Q: What is the target, and where is the site?

A: It is a Lachnospiraceae acyl carrier-related protein from a peptide maturation system. The site spans its last helix and tail, the end of an earlier helix with the following loop, and the N-terminus.

Q: Here is the target: MEKEAIEKWIEEYIENTIHITVDKKISLLDPRNGMLPRDLLQLYFAVESYFGIKFEERNVIDERFDYLCNMVDAIQEKLKKIRTEINTYE

And the starting nanobody: QVQLVEYGGGSVQAGGYLRLSCVASGSIYRIVVMGWYRQAPGKERELVASIDRFLETDYADSVKGRFTISRDNAKNTVYLQMNSLKPEDTAVYYCAARVGGPPYRDYWGQGTQVTVSS

Structure prediction before any mutation:
């Protein structure tokens, strides 16, 4: 999935379900966005459910999902791994 | 549970073409990835092409521009169009499906022989 399509899905989710207008230039964690910790958790679970991926606790810390672009990059990377790493051991 | 059956293997001369198909049956609505792997004698099984439910594809570098994966959702079938075949494409080709996740369950077909002669 192209980064632009992932980004659009996330932006539409935040606007339509969390009811916040996204400013891509500021952190999702910045209080100026108006997102509360529970909104971020809701977003996190929605991303995992929609894309069929799992972020490990360590990956969340290391990847810094503070900006939309970083979350988009992480999603794209995990989708590529899902497509390319079918277990070949039987 | 998913069952996969490959069709369309065979022998061709170098420069020829083949089209493989893989029909999925069983609990197919949870399939998130389908793809083709190949294994030549004495080598490890390697990814050839994959397609996900968002229709994003990946190809091995050795087949880019020559092979095309596609999906027919109505028939639960994926295809591999193989053009400009080379002797090094000779292998058993396996259909694979990834289901559910996380965690994922992976299923394999029995394989179909592709032989490309000089």
């Amino acid at each position: 999935m192209e980064k632009e399509a992932i980004e659009k899905w996330i932006e539409e989710y935040i606007e339509n379900t969390i009811h916040i207008t996204v400013d891509k230039k500021i952190s999702l964690l910045d209080p100026r966005n108006g997102m509360l910790p529970r909104d971020l958790l809701q977003l996190y679970f929605a991303v995992e459910s929609y894309f069929g991926i799992k972020f490990e606790e360590r990956n969340v810390i290391d990847e810094r999902f503070d900006y939309l672009c970083n979350m988009v990059d992480a999603i794209q990377e995990k989708l590529k791994k899902i497509r390319t790493e079918i277990n070949t051991y039987e | 549970q998913v069952q996969l059956v490959e069709y369309g293997g065979g022998s061709v001369q170098a420069g020829g073409y083949l089209r493989l198909s893989c029909v999925a049956s069983g609990s197919i609505y949870r399939i998130v990835v389908m793809g083709w792997y190949r294994q030549a004698p004495g080598k490890e099984r390697e990814l050839v092409a994959s397609i996900d439910r968002f229709l994003e594809t990946d190809y091995a570098d050795s087949v880019k521009g020559r092979f095309t994966i596609s999906r027919d959702n109505a028939k639960n079938t994926v295809y591999l169009q193989m053009n400009s075949l080379k002797p090094e494409d000779t292998a058993v080709y396996y259909c694979a499906a990834r289901v559910g996740g996380p965690p994922y369950r992976d299923y394999w077909g029995q394989g179909t022989q592709v032989t490309v002669s000089s």

How should I read the comparisons?

A: All structures and binding outcomes are computed, not measured. Each variant is compared with the baseline, the best design so far. Numbering is sequential along each chain, and residues are the nanobody's unless marked as the target's.

Q: What is the expected outcome of p.Asp52Ile in CDR2?

A: Binding is likely impaired. Asp52 packs against target Arg83 and forms a salt bridge with it. Isoleucine cannot pair with that charge, which may explain why no reliable pose emerges.

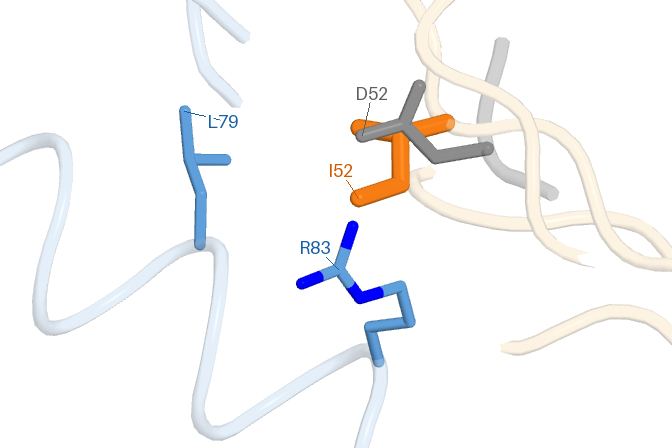
p.Asp52Ile near target Leu79 and Arg83, with the old side chain gray, the new one orange and target residues blue. These views use one predicted model apiece and draw its polar contacts as dashes; the text goes by what most predictions agree on, which may be fewer bonds.

Q: How does p.Ser50Asn + p.Asp58Tyr affect the favourability of binding?

A: It is predicted to go down. In CDR2, Ser50 hydrogen-bonds to the backbone of target Arg83, while Asp58 forms salt bridges with target Lys80 and Arg83. The variant's placement is uncertain, and either substitution could be responsible.

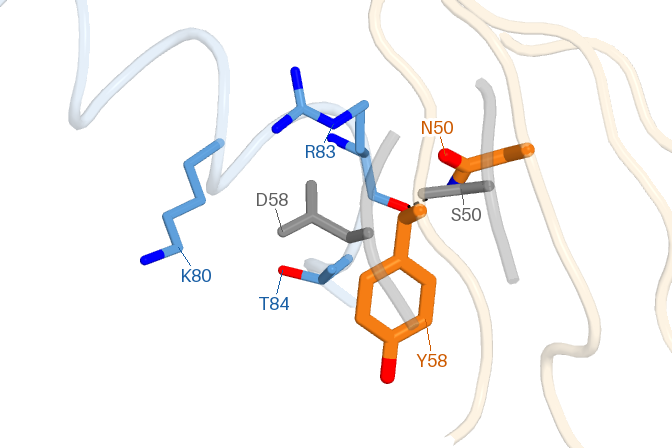
p.Ser50Asn + p.Asp58Tyr near target Lys80, Arg83 and Thr84.

Q: How does p.Arg53Pro + p.Asp106Met change affinity?

A: The prediction lowers it. Arg53 in CDR2 hydrogen-bonds to the backbone of target Tyr50; Asp106 in CDR3 does so to target Asn87. Proline may distort its loop and methionine lacks polar groups, but without a dependable pose the cause stays open.

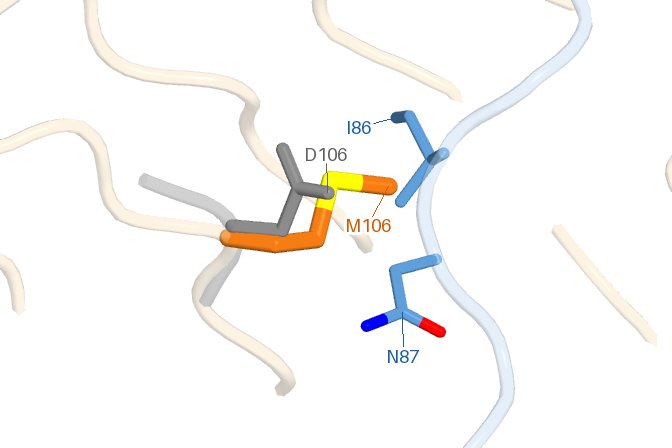
p.Asp106Met laid onto the earlier design's pose, near target Ile86 and Asn87.

Q: Does p.Ala96Tyr + p.Asp106Lys compromise binding?

A: Yes, as modelled. Both original CDR3 residues rest against target Ile86. The variant adds bulk at one and reverses the charge at the other, and finds no convincing fit. Their effects cannot be separated here.

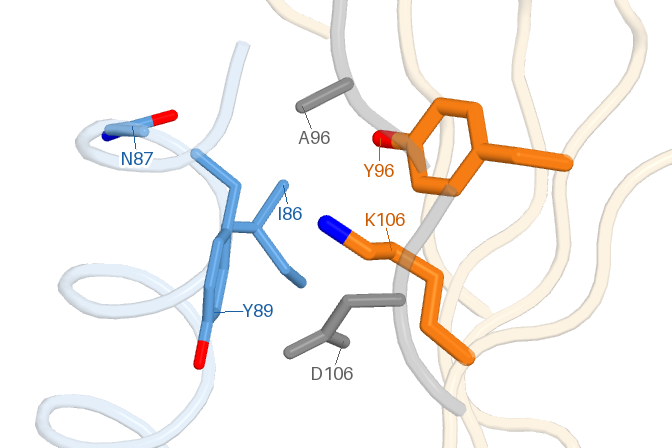
p.Ala96Tyr + p.Asp106Lys near target Ile86, Asn87 and Tyr89.

Q: Where does p.Asp58Tyr alone rank?

A: Below the baseline in predicted binding, with an unresolved pose. Tyrosine probably cannot replace the carboxylate's attraction to target Lys80 and Arg83. This substitution is harmful by itself, so the earlier pair says little about Asn50.

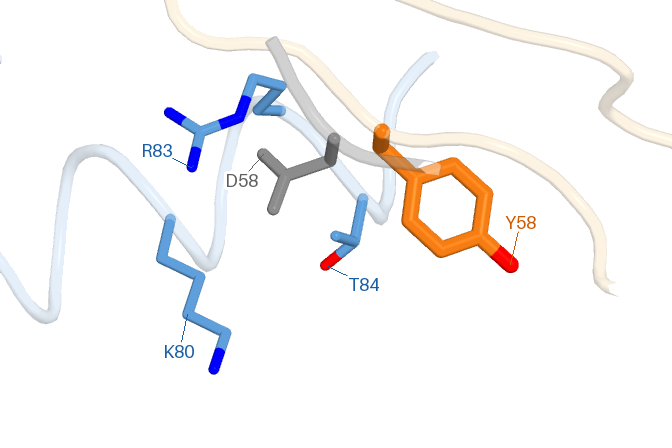
p.Asp58Tyr near target Lys80, Arg83 and Thr84.

Q: What is expected of p.Arg98Thr + p.Tyr104Thr in CDR3?

A: Binding is likely impaired. Arg98 hydrogen-bonds to the backbone of target Ile82 and Glu85, and Tyr104 to that of target Gly52. Threonines may be too short to reach, though the pose is uncertain and neither substitution is isolated.

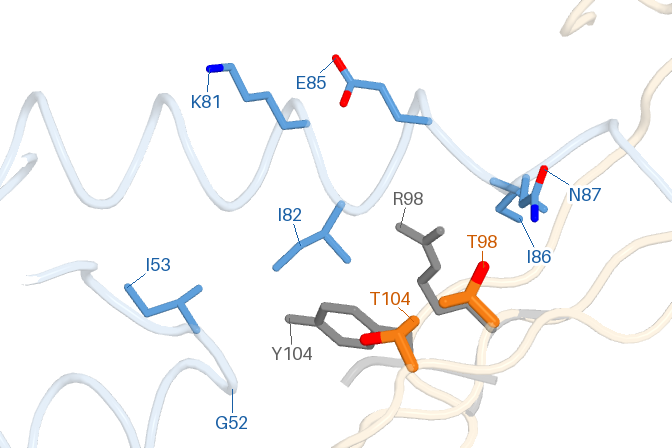
p.Arg98Thr + p.Tyr104Thr laid onto the earlier design's pose, near target Gly52, Ile82, Glu85 and Ile86.

Q: What does p.Asp52Ser do to the favourability of binding?

A: The computed favourability falls, and no trustworthy pose appears. Small, polar serine fares poorly just as hydrophobic isoleucine does, suggesting that target Arg83 needs a negative charge here.

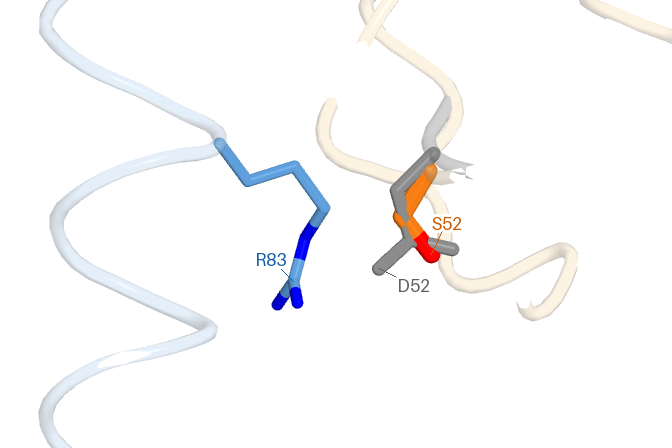
p.Asp52Ser near target Arg83.

Q: How does p.Val33Tyr in CDR1 change affinity?

A: It is expected to lower it. Val33 sits against target Ile82 and Arg83. A large ring may not fit there, although the variant's position is too uncertain to show a clash.

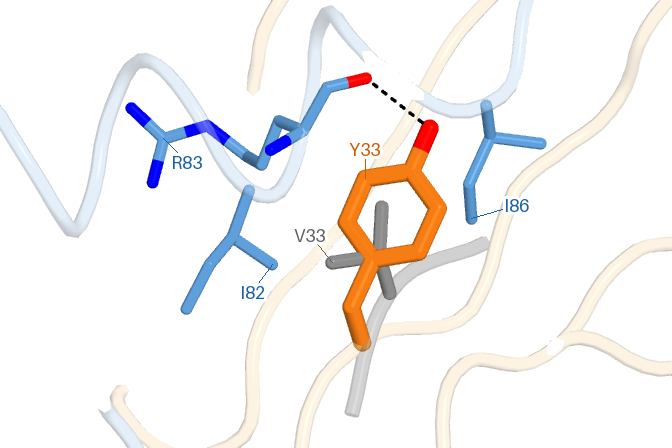
p.Val33Tyr near target Ile82, Arg83 and Ile86.

Q: Does p.Asp106Gly compromise binding?

A: No, it greatly strengthens predicted binding and becomes the baseline. Asp106's packing on target Ile86 and hydrogen bond to target Asn87 give way to glancing contact. Elsewhere, Val33 gains target Ile86, and Arg98 trades a hydrogen bond to target Ile82 for one to target Thr88, while Pro102 and Tyr104 lose some packing. Removing the side chain plausibly lets the target's tail settle against CDR3.

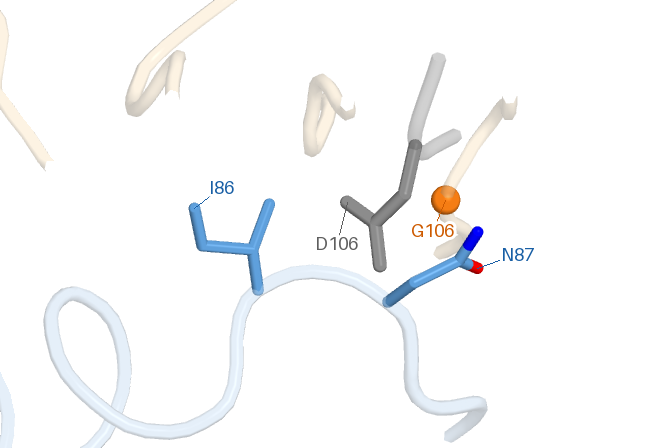
p.Asp106Gly near target Ile86 and Asn87.

Q: Where does p.Ala96Tyr rank on that background?

A: Far below the baseline in predicted binding, with no credible pose. Alanine's methyl group lies against target Ile86, and a ring probably takes space the tail needs.

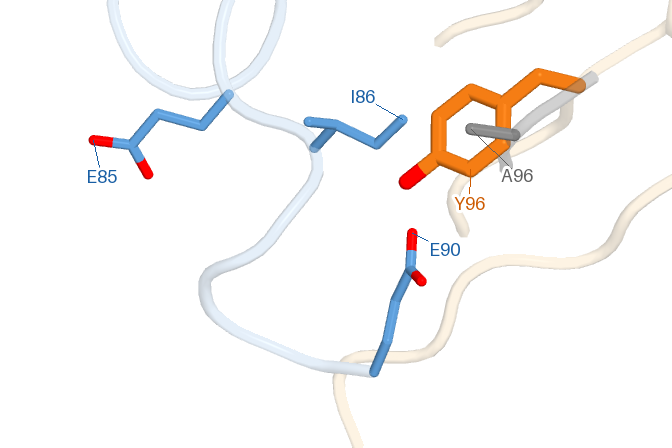
p.Ala96Tyr near target Glu85, Ile86 and Glu90.

Q: What is the expected outcome of p.Arg53Gln?

A: Binding is likely improved, and the substitution is carried forward. The hydrogen bond shifts from the backbone of target Tyr50 to that of target Phe51. Arg30 also gains a bond to the backbone of target Ser49. A shorter, neutral side chain may suit this helix end by leaving room for Arg30.

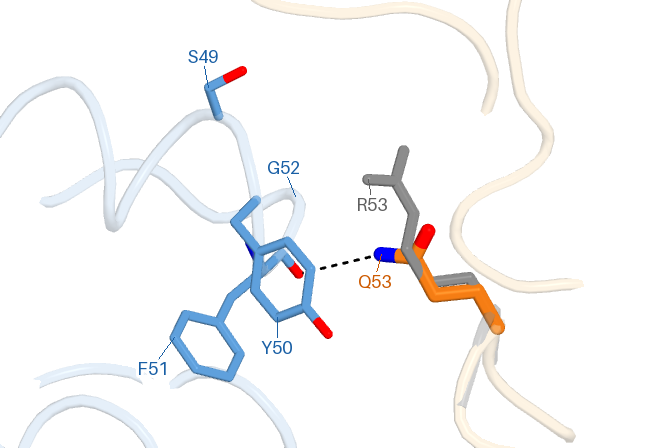
p.Arg53Gln near target Ser49, Tyr50, Phe51 and Gly52.

Q: How does p.Leu55Gly + p.Glu56Val in CDR2 affect the favourability of binding?

A: It rises in the prediction, and both join the baseline. Position 55 has no lasting target contact before or after. Val56 gives up glutamate's contacts with target Met1 but still packs on target Arg83. Tyr37 and Arg98 gain hydrogen bonds to the backbone of target Thr84 and Thr88, respectively, while Tyr104 loses one to target Glu48. The benefit may be indirect, and neither substitution can be credited alone.

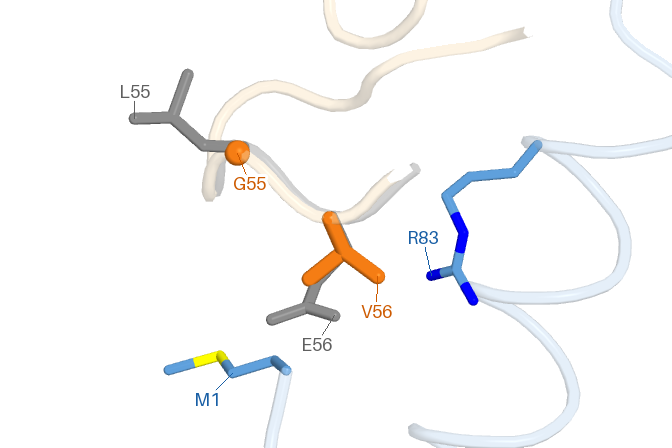
p.Leu55Gly + p.Glu56Val near target Met1 and Arg83.

Q: How does p.Arg30Ser in CDR1 change affinity?

A: It sharply lowers predicted affinity. Arg30 hydrogen-bonds to the backbone of target Ser49 and Tyr50, whereas serine reaches only the latter. Arg98's bonds to target Thr88 and Tyr37's to target Thr84 also vanish, so arginine's reach may steady the whole arrangement.

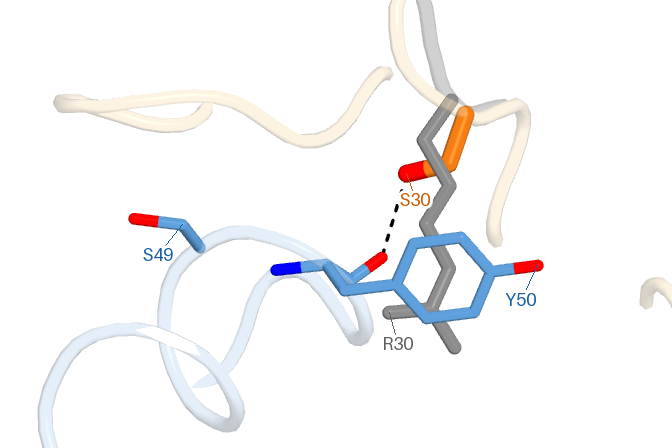
p.Arg30Ser, with the old binder laid onto the new pose, near target Ser49 and Tyr50.

Q: Does p.Thr57Trp + p.Ala96Trp compromise binding?

A: Yes, severely, according to the prediction. Thr57 in CDR2 has no stable contact, and Trp57 only grazes target Arg83. Trp96 replaces alanine's packing on target Ile86 with loose contact, and Val33 and Tyr37 lose interactions with that residue too. Crowding at 96 would fit the tyrosine result, but Trp57 may contribute.

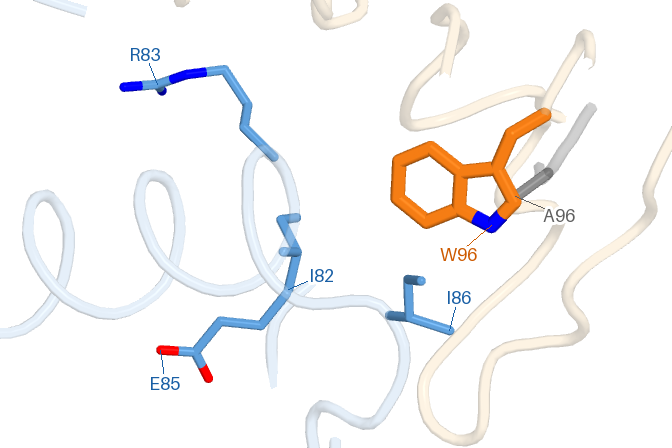
p.Ala96Trp near target Ile82, Arg83, Glu85 and Ile86.

Q: Where does p.Asp58Ser rank?

A: Below the baseline in computed binding. Serine hydrogen-bonds to target Arg83 but loses aspartate's salt bridges and its packing on target Lys80 and Thr84. Together with the tyrosine result, this suggests that the charge matters.

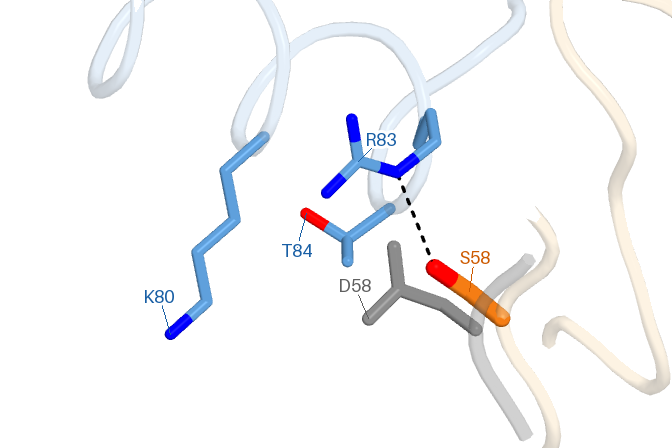
p.Asp58Ser near target Lys80, Arg83 and Thr84.

Q: What is expected of the reversion p.Gln53Arg?

A: Binding is likely much impaired. The hydrogen bond returns from target Phe51 to target Tyr50, and Arg30 loses its bond to target Ser49. This mirrors the forward substitution and supports the idea that the arginines compete. The contacts do not clearly explain why the effect is larger this time.

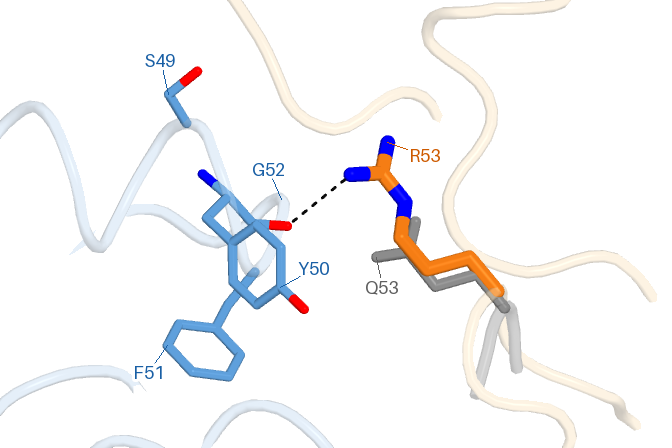
p.Gln53Arg near target Ser49, Tyr50, Phe51 and Gly52.

Q: Which design is best overall?

A: The one carrying p.Arg53Gln + p.Leu55Gly + p.Glu56Val + p.Asp106Gly, which has a confidently modelled interface and far better predicted binding than the start: QVQLVEYGGGSVQAGGYLRLSCVASGSIYRIVVMGWYRQAPGKERELVASIDQFGVTDYADSVKGRFTISRDNAKNTVYLQMNSLKPEDTAVYYCAARVGGPPYRGYWGQGTQVTVSS

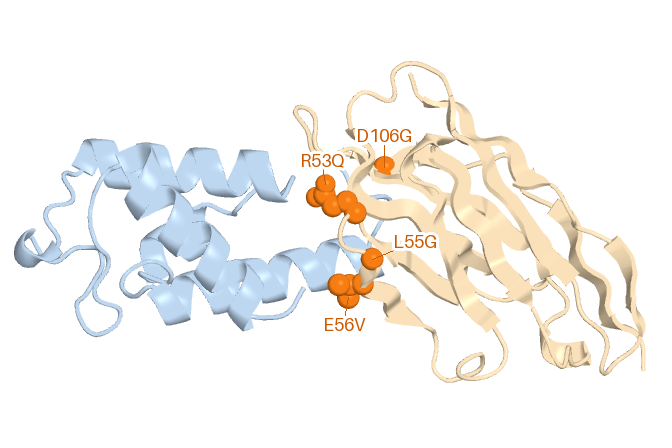
The final complex, with the target pale blue, the binder pale orange and side chains that differ from the start as orange spheres.

Q: What does this target want from a binder?

A: The predictions favor aspartates at 52 and 58, facing the target's basic Arg83 and Lys80. At the target's helix end around Ser49 to Phe51, they favor long Arg30 beside neutral Gln53, both bonding to backbone.

Along the target's last helix and tail, they favor compact side chains: Val33 and Ala96 against target Ile86, and Gly106, whose backbone pairs with target Thr88 in the final model. Arg98 bonds to that tail and forms a salt bridge with target Glu90, while Tyr104 packs on the target's Gly52 loop, though these were changed only together. Gly55 and Val56 are likewise supported only as a pair. Phe54 covers a hydrophobic patch including target Phe51 and Leu79, but is never varied.

The predictions argue against neutralizing 52 or 58, shortening 30, restoring arginine at 53 or aspartate at 106, and placing aromatic bulk at 33 or 96.